Client: A phenylalanine on a strand of my target, bacterial integration host factor subunit alpha, meets three side chains of my 77-residue minibinder.

The target: MTKEEIAELVSTKGAIQRREADEMVEVLLEQIKKTLEREDRIKITGFGNFEVKRKADRRGRNPQTGEALTIQSRRVLTFKPSAVLKNSINGES

The starting binder: SEIKEAMRRIAGAGAREAEREFEEFIKTIKSPILKKGAEDFLRLAKKLRRSAKSPREKRLVVKAAIMLFLVILSALQ

The predicted pose of the binder on its target:
Amino acid sequence: MTKEEIAELVSTKGAIQRREADEMVEVLLEQIKKTLEREDRIKITGFGNFEVKRKADRRGRNPQTGEALTIQSRRVLTFKPSAVLKNSINGES
Amino acid sequence: SEIKEAMRRIAGAGAREAEREFEEFIKTIKSPILKKGAEDFLRLAKKLRRSAKSPREKRLVVKAAIMLFLVILSALQ
């Protein structure tokens, strides 16, 4: 998810003016990046992990387009949801 | 639907009200693991608030963290 996509979702789903959503997301992401410069990872128990990694160039897929993509070396905020989280959302009947 | 309603209430609230609304939402989470994860995320948001420099940024960081959590949870549905 890009910064713009997050801001749009916050604005649309949260009924927040786009200007405010842009500010909120920008401030949040800056603070997370600063925290992760000091700490290597942020773990949310049972939910997933936030990590900032310097990834070498890799073959990947853009989750939005599905196209194969070379991901350039960058500082990338990664979130991986746990299987427990997915099961809890889907698993009850 | 319940997540969308929580997002709307929190968006219209001030920062203190948003925290209260999110705490009430956490009580509705049936999975103990997801509930603990949401509490951990709220703790993180409060830490980020402490390191933010202005009162405006402090309020924005808390609401932004809550909304991001809800957006992620909504996307996993």

Consultant: That is target F47, at one side of a largely hydrophobic surface covered by the binder's third and fourth helices. All the complexes here are modelled, so structures and binding outcomes alike are predictions, not measurements.

Client: Binder F69 rests on target F47, and binder L76 on target L85 and I89. Does F69→L + L76→S improve predicted binding?

Consultant: No, predicted binding stays about the same, so the start remains the incumbent, our best so far. Leucine keeps the F47 contact, while serine only grazes target L85 and S88. Binder L73 now reaches F47, perhaps compensating.

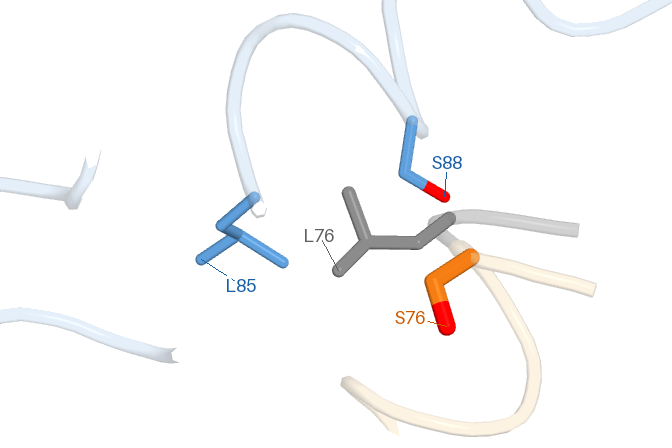
L76→S near target L85 and S88, with the old binder overlaid on the new pose (old side chain gray, new orange, target blue). Here and below, any dashes link polar atoms that lie close in one sampled model; the text goes by what most predictions agree on, which may be fewer bonds.

Client: Binder A64 meets target M24 and L28, and binder I72 meets target F47 and F79. Should I worry about A64→G + I72→M?

Consultant: No, it is predicted to enhance binding, and becomes the incumbent. Glycine nearly loses its contacts and the first helix loosens, but methionine adds target L85. Its longer, flexible chain may suit that hydrophobic cluster, though neither change is isolated.

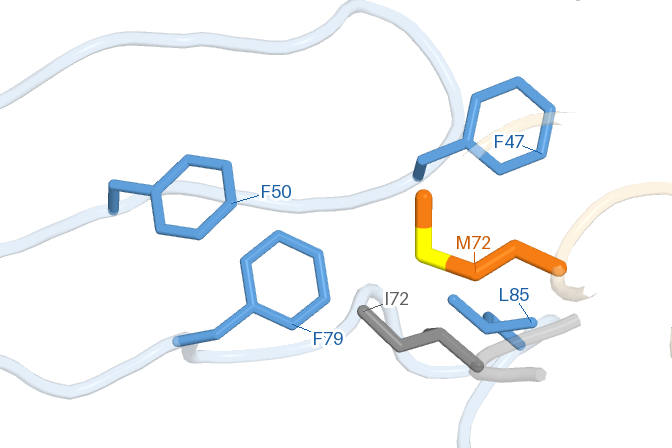
I72→M among target F47, F50, F79 and L85.

Client: Binder D40 touches target I44 and hydrogen-bonds to T45, backbone included. Binder L60 covers target E23, M24 and V27. Does D40→L + L60→F strengthen modelled binding?

Consultant: No, modelled binding gets far weaker. No reliable pose emerges, so new contacts are unknown. Leucine cannot make aspartate's hydrogen bonds, a plausible cause, though phenylalanine may contribute.

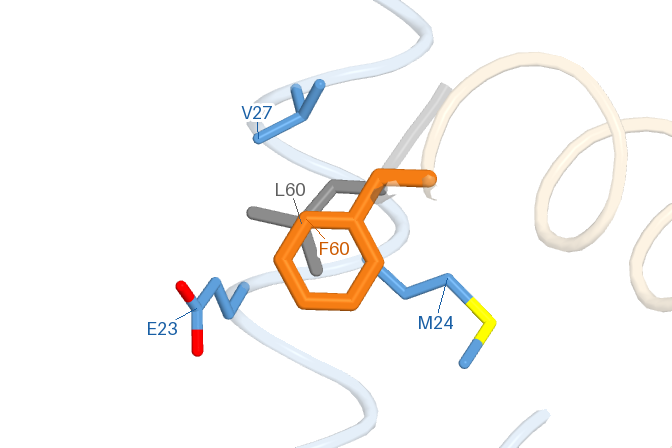
L60→F with target E23, M24 and V27.

Client: Binder M7 grazes target K13 and G14, and binder L48 lies against target Q31 and I32. Is M7→E + L48→W expected to make the binder less effective?

Consultant: Yes, less effective by prediction. Glutamate only brushes K13, while tryptophan adds target L28 and a hydrogen bond to T35. Those added contacts don't explain the loss.

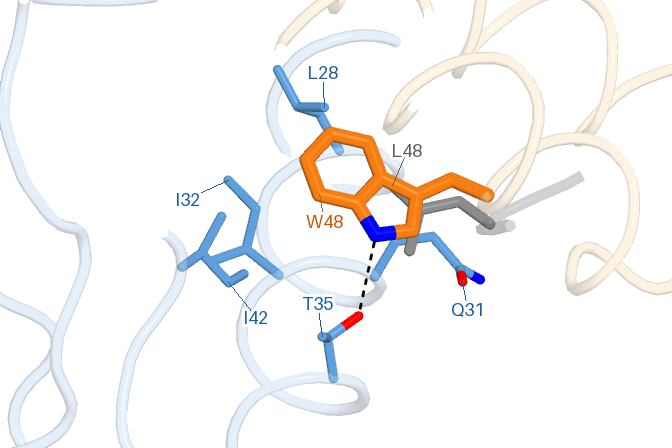
L48→W with target L28, Q31, I32 and T35.

Client: Would D40→Y + M67→Q count as affinity-maturing in the model? Binder D40 bonds to target T45, and binder M67 touches target G14.

Consultant: No, it sharply erodes predicted affinity, leaving no trustworthy pose. Tyrosine probably cannot reproduce the short carboxylate's bonding geometry, but glutamine's share is unknown.

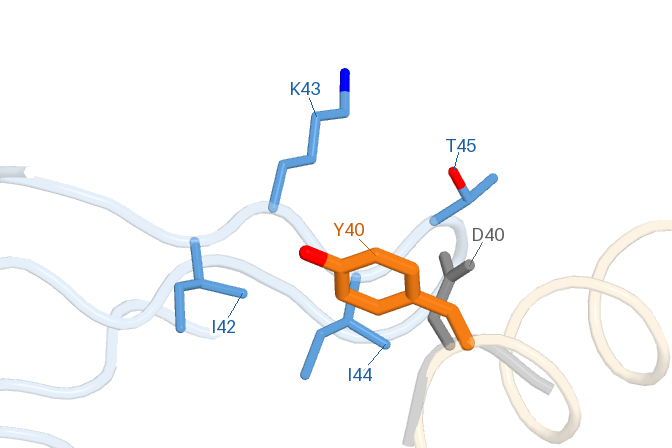
D40→Y with target I42, K43, I44 and T45.

Client: Binder L34 touches target F47, and binder L60 spans target E23, M24 and V27. Imagine the incumbent with only L34→I + L60→F. How does predicted affinity compare?

Consultant: It comes out lower. Isoleucine keeps F47, but phenylalanine loses M24, and binder L73 leaves F47. The rigid ring may fit this helical surface less well than leucine, although either change could be responsible.

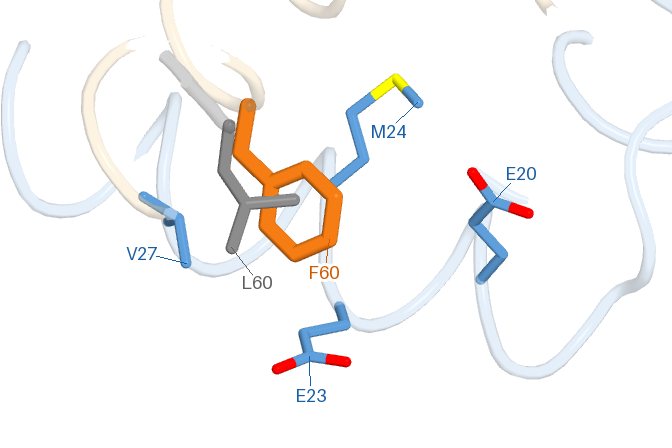
L60→F beside target E20, E23, M24 and V27.

Client: Binder A65 skims target L28, while binder M72 contacts target F47, F79 and L85. Is A65→F + M72→L predicted to bind better?

Consultant: No, it is predicted to bind far worse. Phenylalanine presses on L28, and leucine keeps only F47. Binder F41 loses target F50, and binder L68 loses target I6. Bulk at 65 may wedge the surfaces apart.

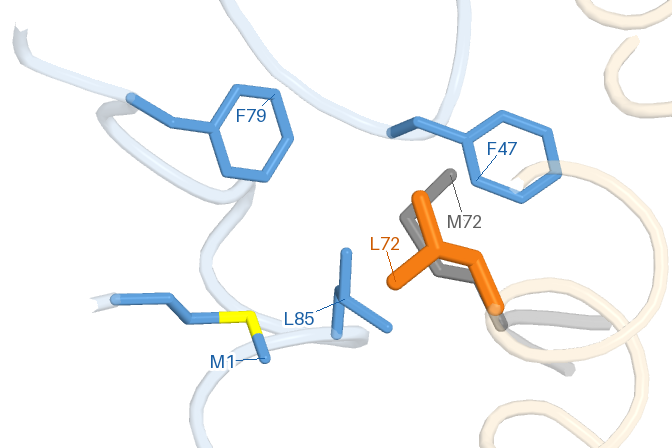
M72→L with target F47, F79 and L85.

Client: Binder D40 has its bonds to target T45, and binder R56 forms a salt bridge with target E23. Should D40→G + R56→A worry me?

Consultant: Yes, binding is predicted to worsen greatly, with no dependable pose. Both replacements remove polar groups that probably hold the helices in register, and their effects cannot be separated.

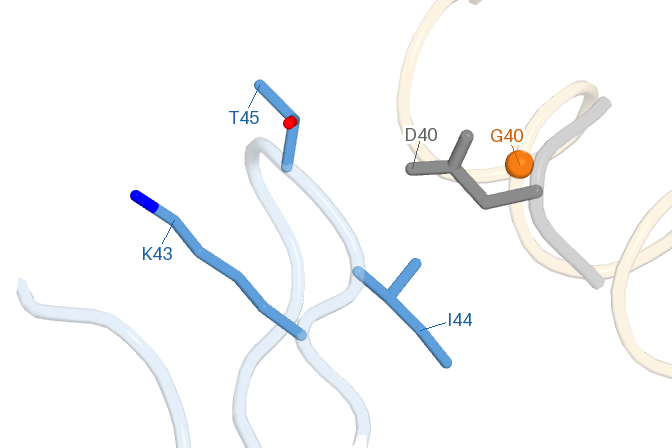
D40→G beside target K43, I44 and T45.

Client: Binder V61 sits against target V27 and Q31. Does V61→A strengthen computed binding?

Consultant: Yes, computed binding strengthens, and this variant becomes the incumbent. Alanine keeps only Q31, and binder L44 leaves target I42. Lost contacts don't explain a gain, but alanine favors helices more than valine does and may ease crowding.

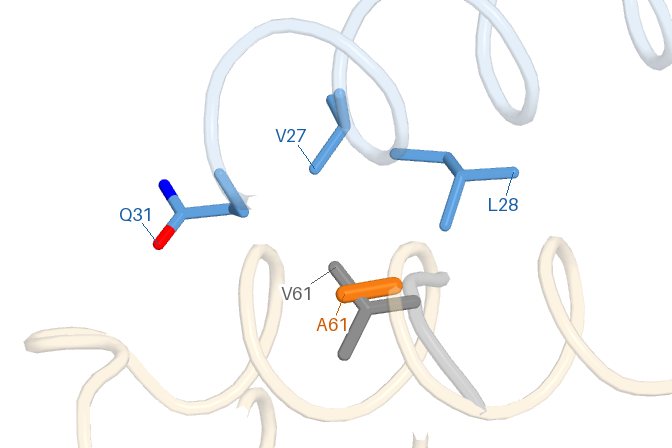
V61→A with target V27, L28 and Q31.

Client: Binder K36 leans on target T45, and binder A65 hardly reaches target L28. Does K36→S + A65→M render the modelled binder less effective?

Consultant: Yes, it is predicted to be less effective. Serine keeps T45, and methionine engages target L28 and I32. Amid other shifts, binder F41 trades target F50 for F47, and binder L60 loses target M24. A larger residue at 65 may disturb neighboring packing.

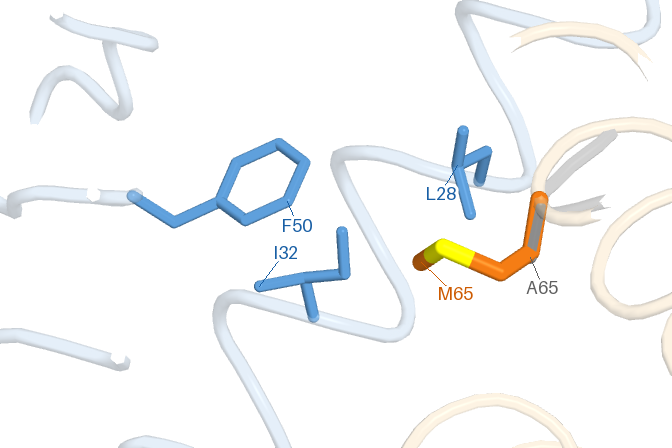
A65→M with target L28, I32 and F50.

Client: Binder F41 contacts target I44 and F50, and binder L48 contacts target Q31 and I32. Would F41→L + L48→D be expected to mature affinity?

Consultant: No, predicted affinity erodes severely, and the binder's placement becomes uncertain. Burying a charge beside I32 is probably costly, and losing the aromatic ring may be too.

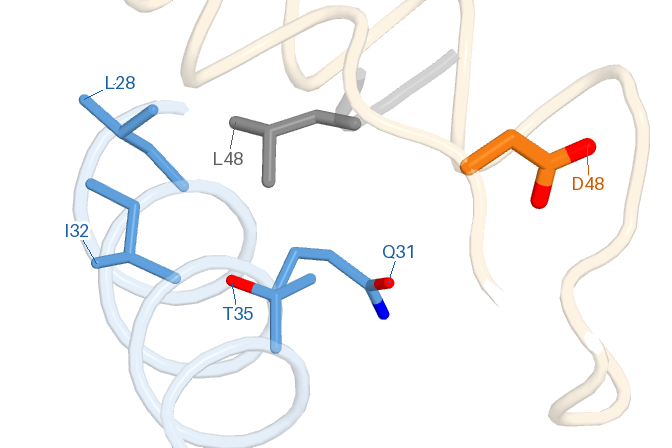
L48→D near target L28, Q31, I32 and T35, with the variant overlaid on the earlier design's pose.

Client: Binder F69 lies against target F47. If a variant differs only by F69→Y, how does its modelled affinity compare?

Consultant: Its modelled affinity is lower than the incumbent's. Tyrosine still meets F47, while target M24 swaps binder L60 for M67. The added hydroxyl may be unwelcome in such nonpolar surroundings.

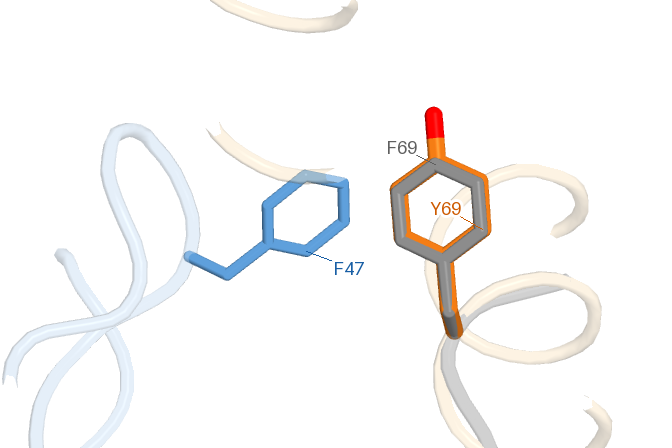
F69→Y beside target F47.

Client: Binder I33 brushes target T45 and G46, and binder M72 meets target F47, F79 and L85. Does I33→Y + M72→L raise predicted binding?

Consultant: No, predicted binding stays about the same, and the incumbent stands. Tyrosine settles onto T45 and G46, and leucine keeps all of methionine's partners. Leucine thus seems tolerable, pointing to A65→F as the likelier problem in that earlier pair.

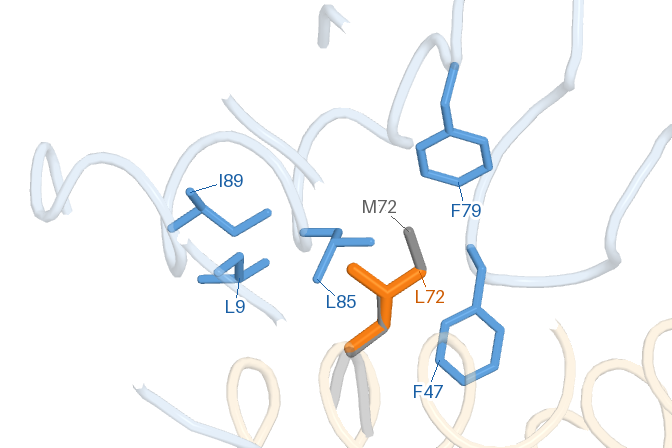
M72→L among target L9, F47, F79, L85 and I89.

Client: Binder A11 grazes target I16 and E20, and binder V71 rests on target L9, V10 and K13. I'm worried A11→R + V71→A might wreck the interface. Should I be?

Consultant: No, binding is expected to improve, making this the incumbent. Arginine lies against I16 and hydrogen-bonds to the backbone of target G14 and A15. Alanine keeps valine's partners, binder M7 and S74 gain target K13, and binder L68 gains target V10. Arginine may secure the loop while alanine allows a closer fit, but neither earns sole credit.

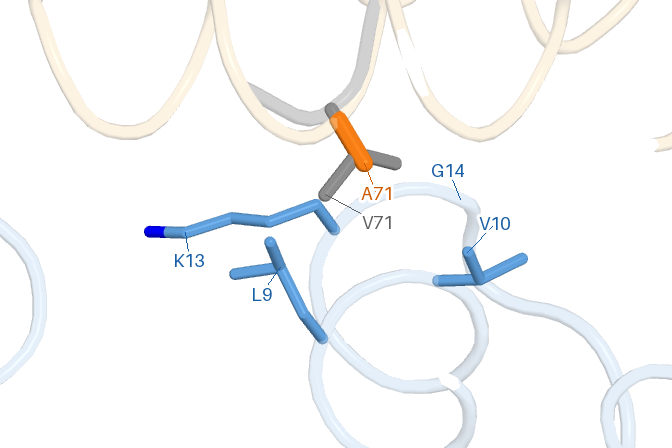
V71→A with target L9, V10, K13 and G14.

Client: Binder A65 just reaches target L28, and binder F69 touches target F47. Does A65→Y + F69→V strengthen predicted binding?

Consultant: No, predicted binding gets much weaker. Tyrosine engages L28, but valine scarcely reaches F47. Despite some new contacts, binder R11, E57 and A61 lose target A15, V27 and Q31 respectively. Crowding at 65 and the missing ring at 69 could both matter.

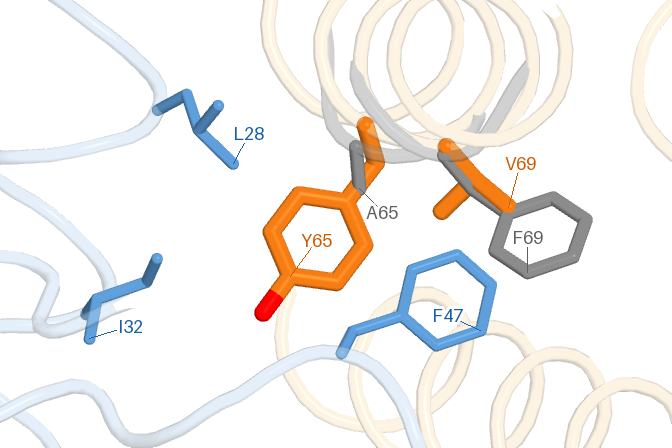
A65→Y + F69→V with target L28, I32 and F47.

Client: Binder L34 contacts target F47, and binder S74 contacts target K13. Is L34→N + S74→A predicted to make the binder less effective?

Consultant: No, it computes as about equally effective, so the incumbent stays. Asparagine only skims F47, and alanine keeps K13. Neither the leucine contact nor the serine hydroxyl seems essential.

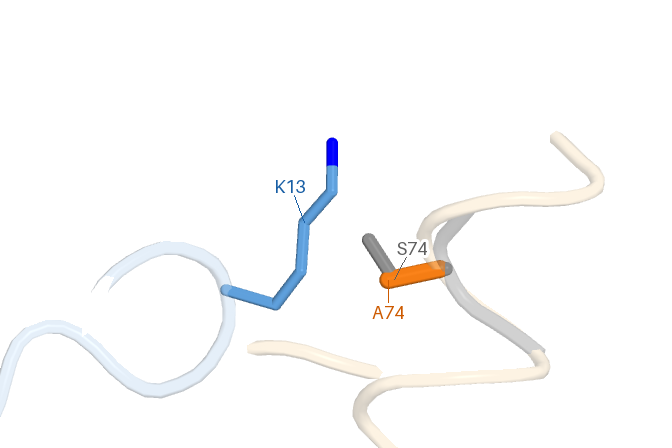
S74→A beside target K13.

Client: Binder M7 lies on target K13 and G14. Would M7→F be affinity-maturing in the model?

Consultant: No, predicted affinity stays flat, and the change is not kept. Phenylalanine has the same partners, and binder M67 gains target I16 and M24. The ring apparently offers little over methionine here.

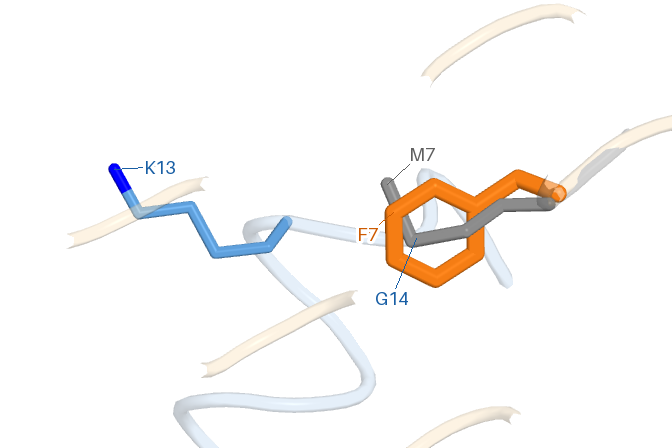
M7→F beside target K13 and G14.

Client: Which design ranks highest overall?

Consultant: The incumbent, carrying A11→R + V61→A + A64→G + V71→A + I72→M. It has a confidently modelled interface and is predicted to bind far better than the start.

Its sequence: SEIKEAMRRIRGAGAREAEREFEEFIKTIKSPILKKGAEDFLRLAKKLRRSAKSPREKRLAVKGAIMLFLAMLSALQ

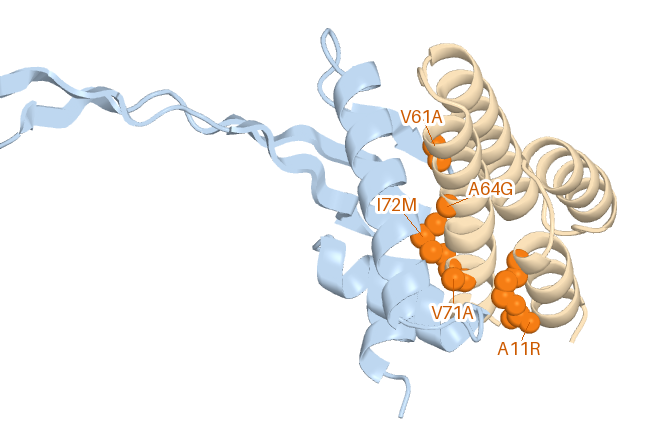
The final complex, with the target pale blue, the binder pale orange and side chains differing from the start as orange spheres.

Client: So what does this target want from a binder?

Consultant: The predictions favor a hydrophobic center with polar anchors around it. Near target F47, they prefer phenylalanine to tyrosine at binder 69, and methionine at 72, where leucine also seems acceptable. They favor keeping binder F41, L48 and L60, although those change only in pairs. The anchors are binder D40 at target T45, binder R56 at target E23, and binder R11 at the target's G14 and A15 backbone. Binder positions 7, 33, 34, 74 and 76 look more forgiving.

Where the fourth helix faces the target's helices, the predictions favor small residues: alanine at binder 61, 65 and 71, and glycine at 64, with only the gain at 61 isolated. They disfavor every variant that replaces D40, enlarges A65, or puts aspartate or tryptophan at 48, even when the new side chain touches more of the target.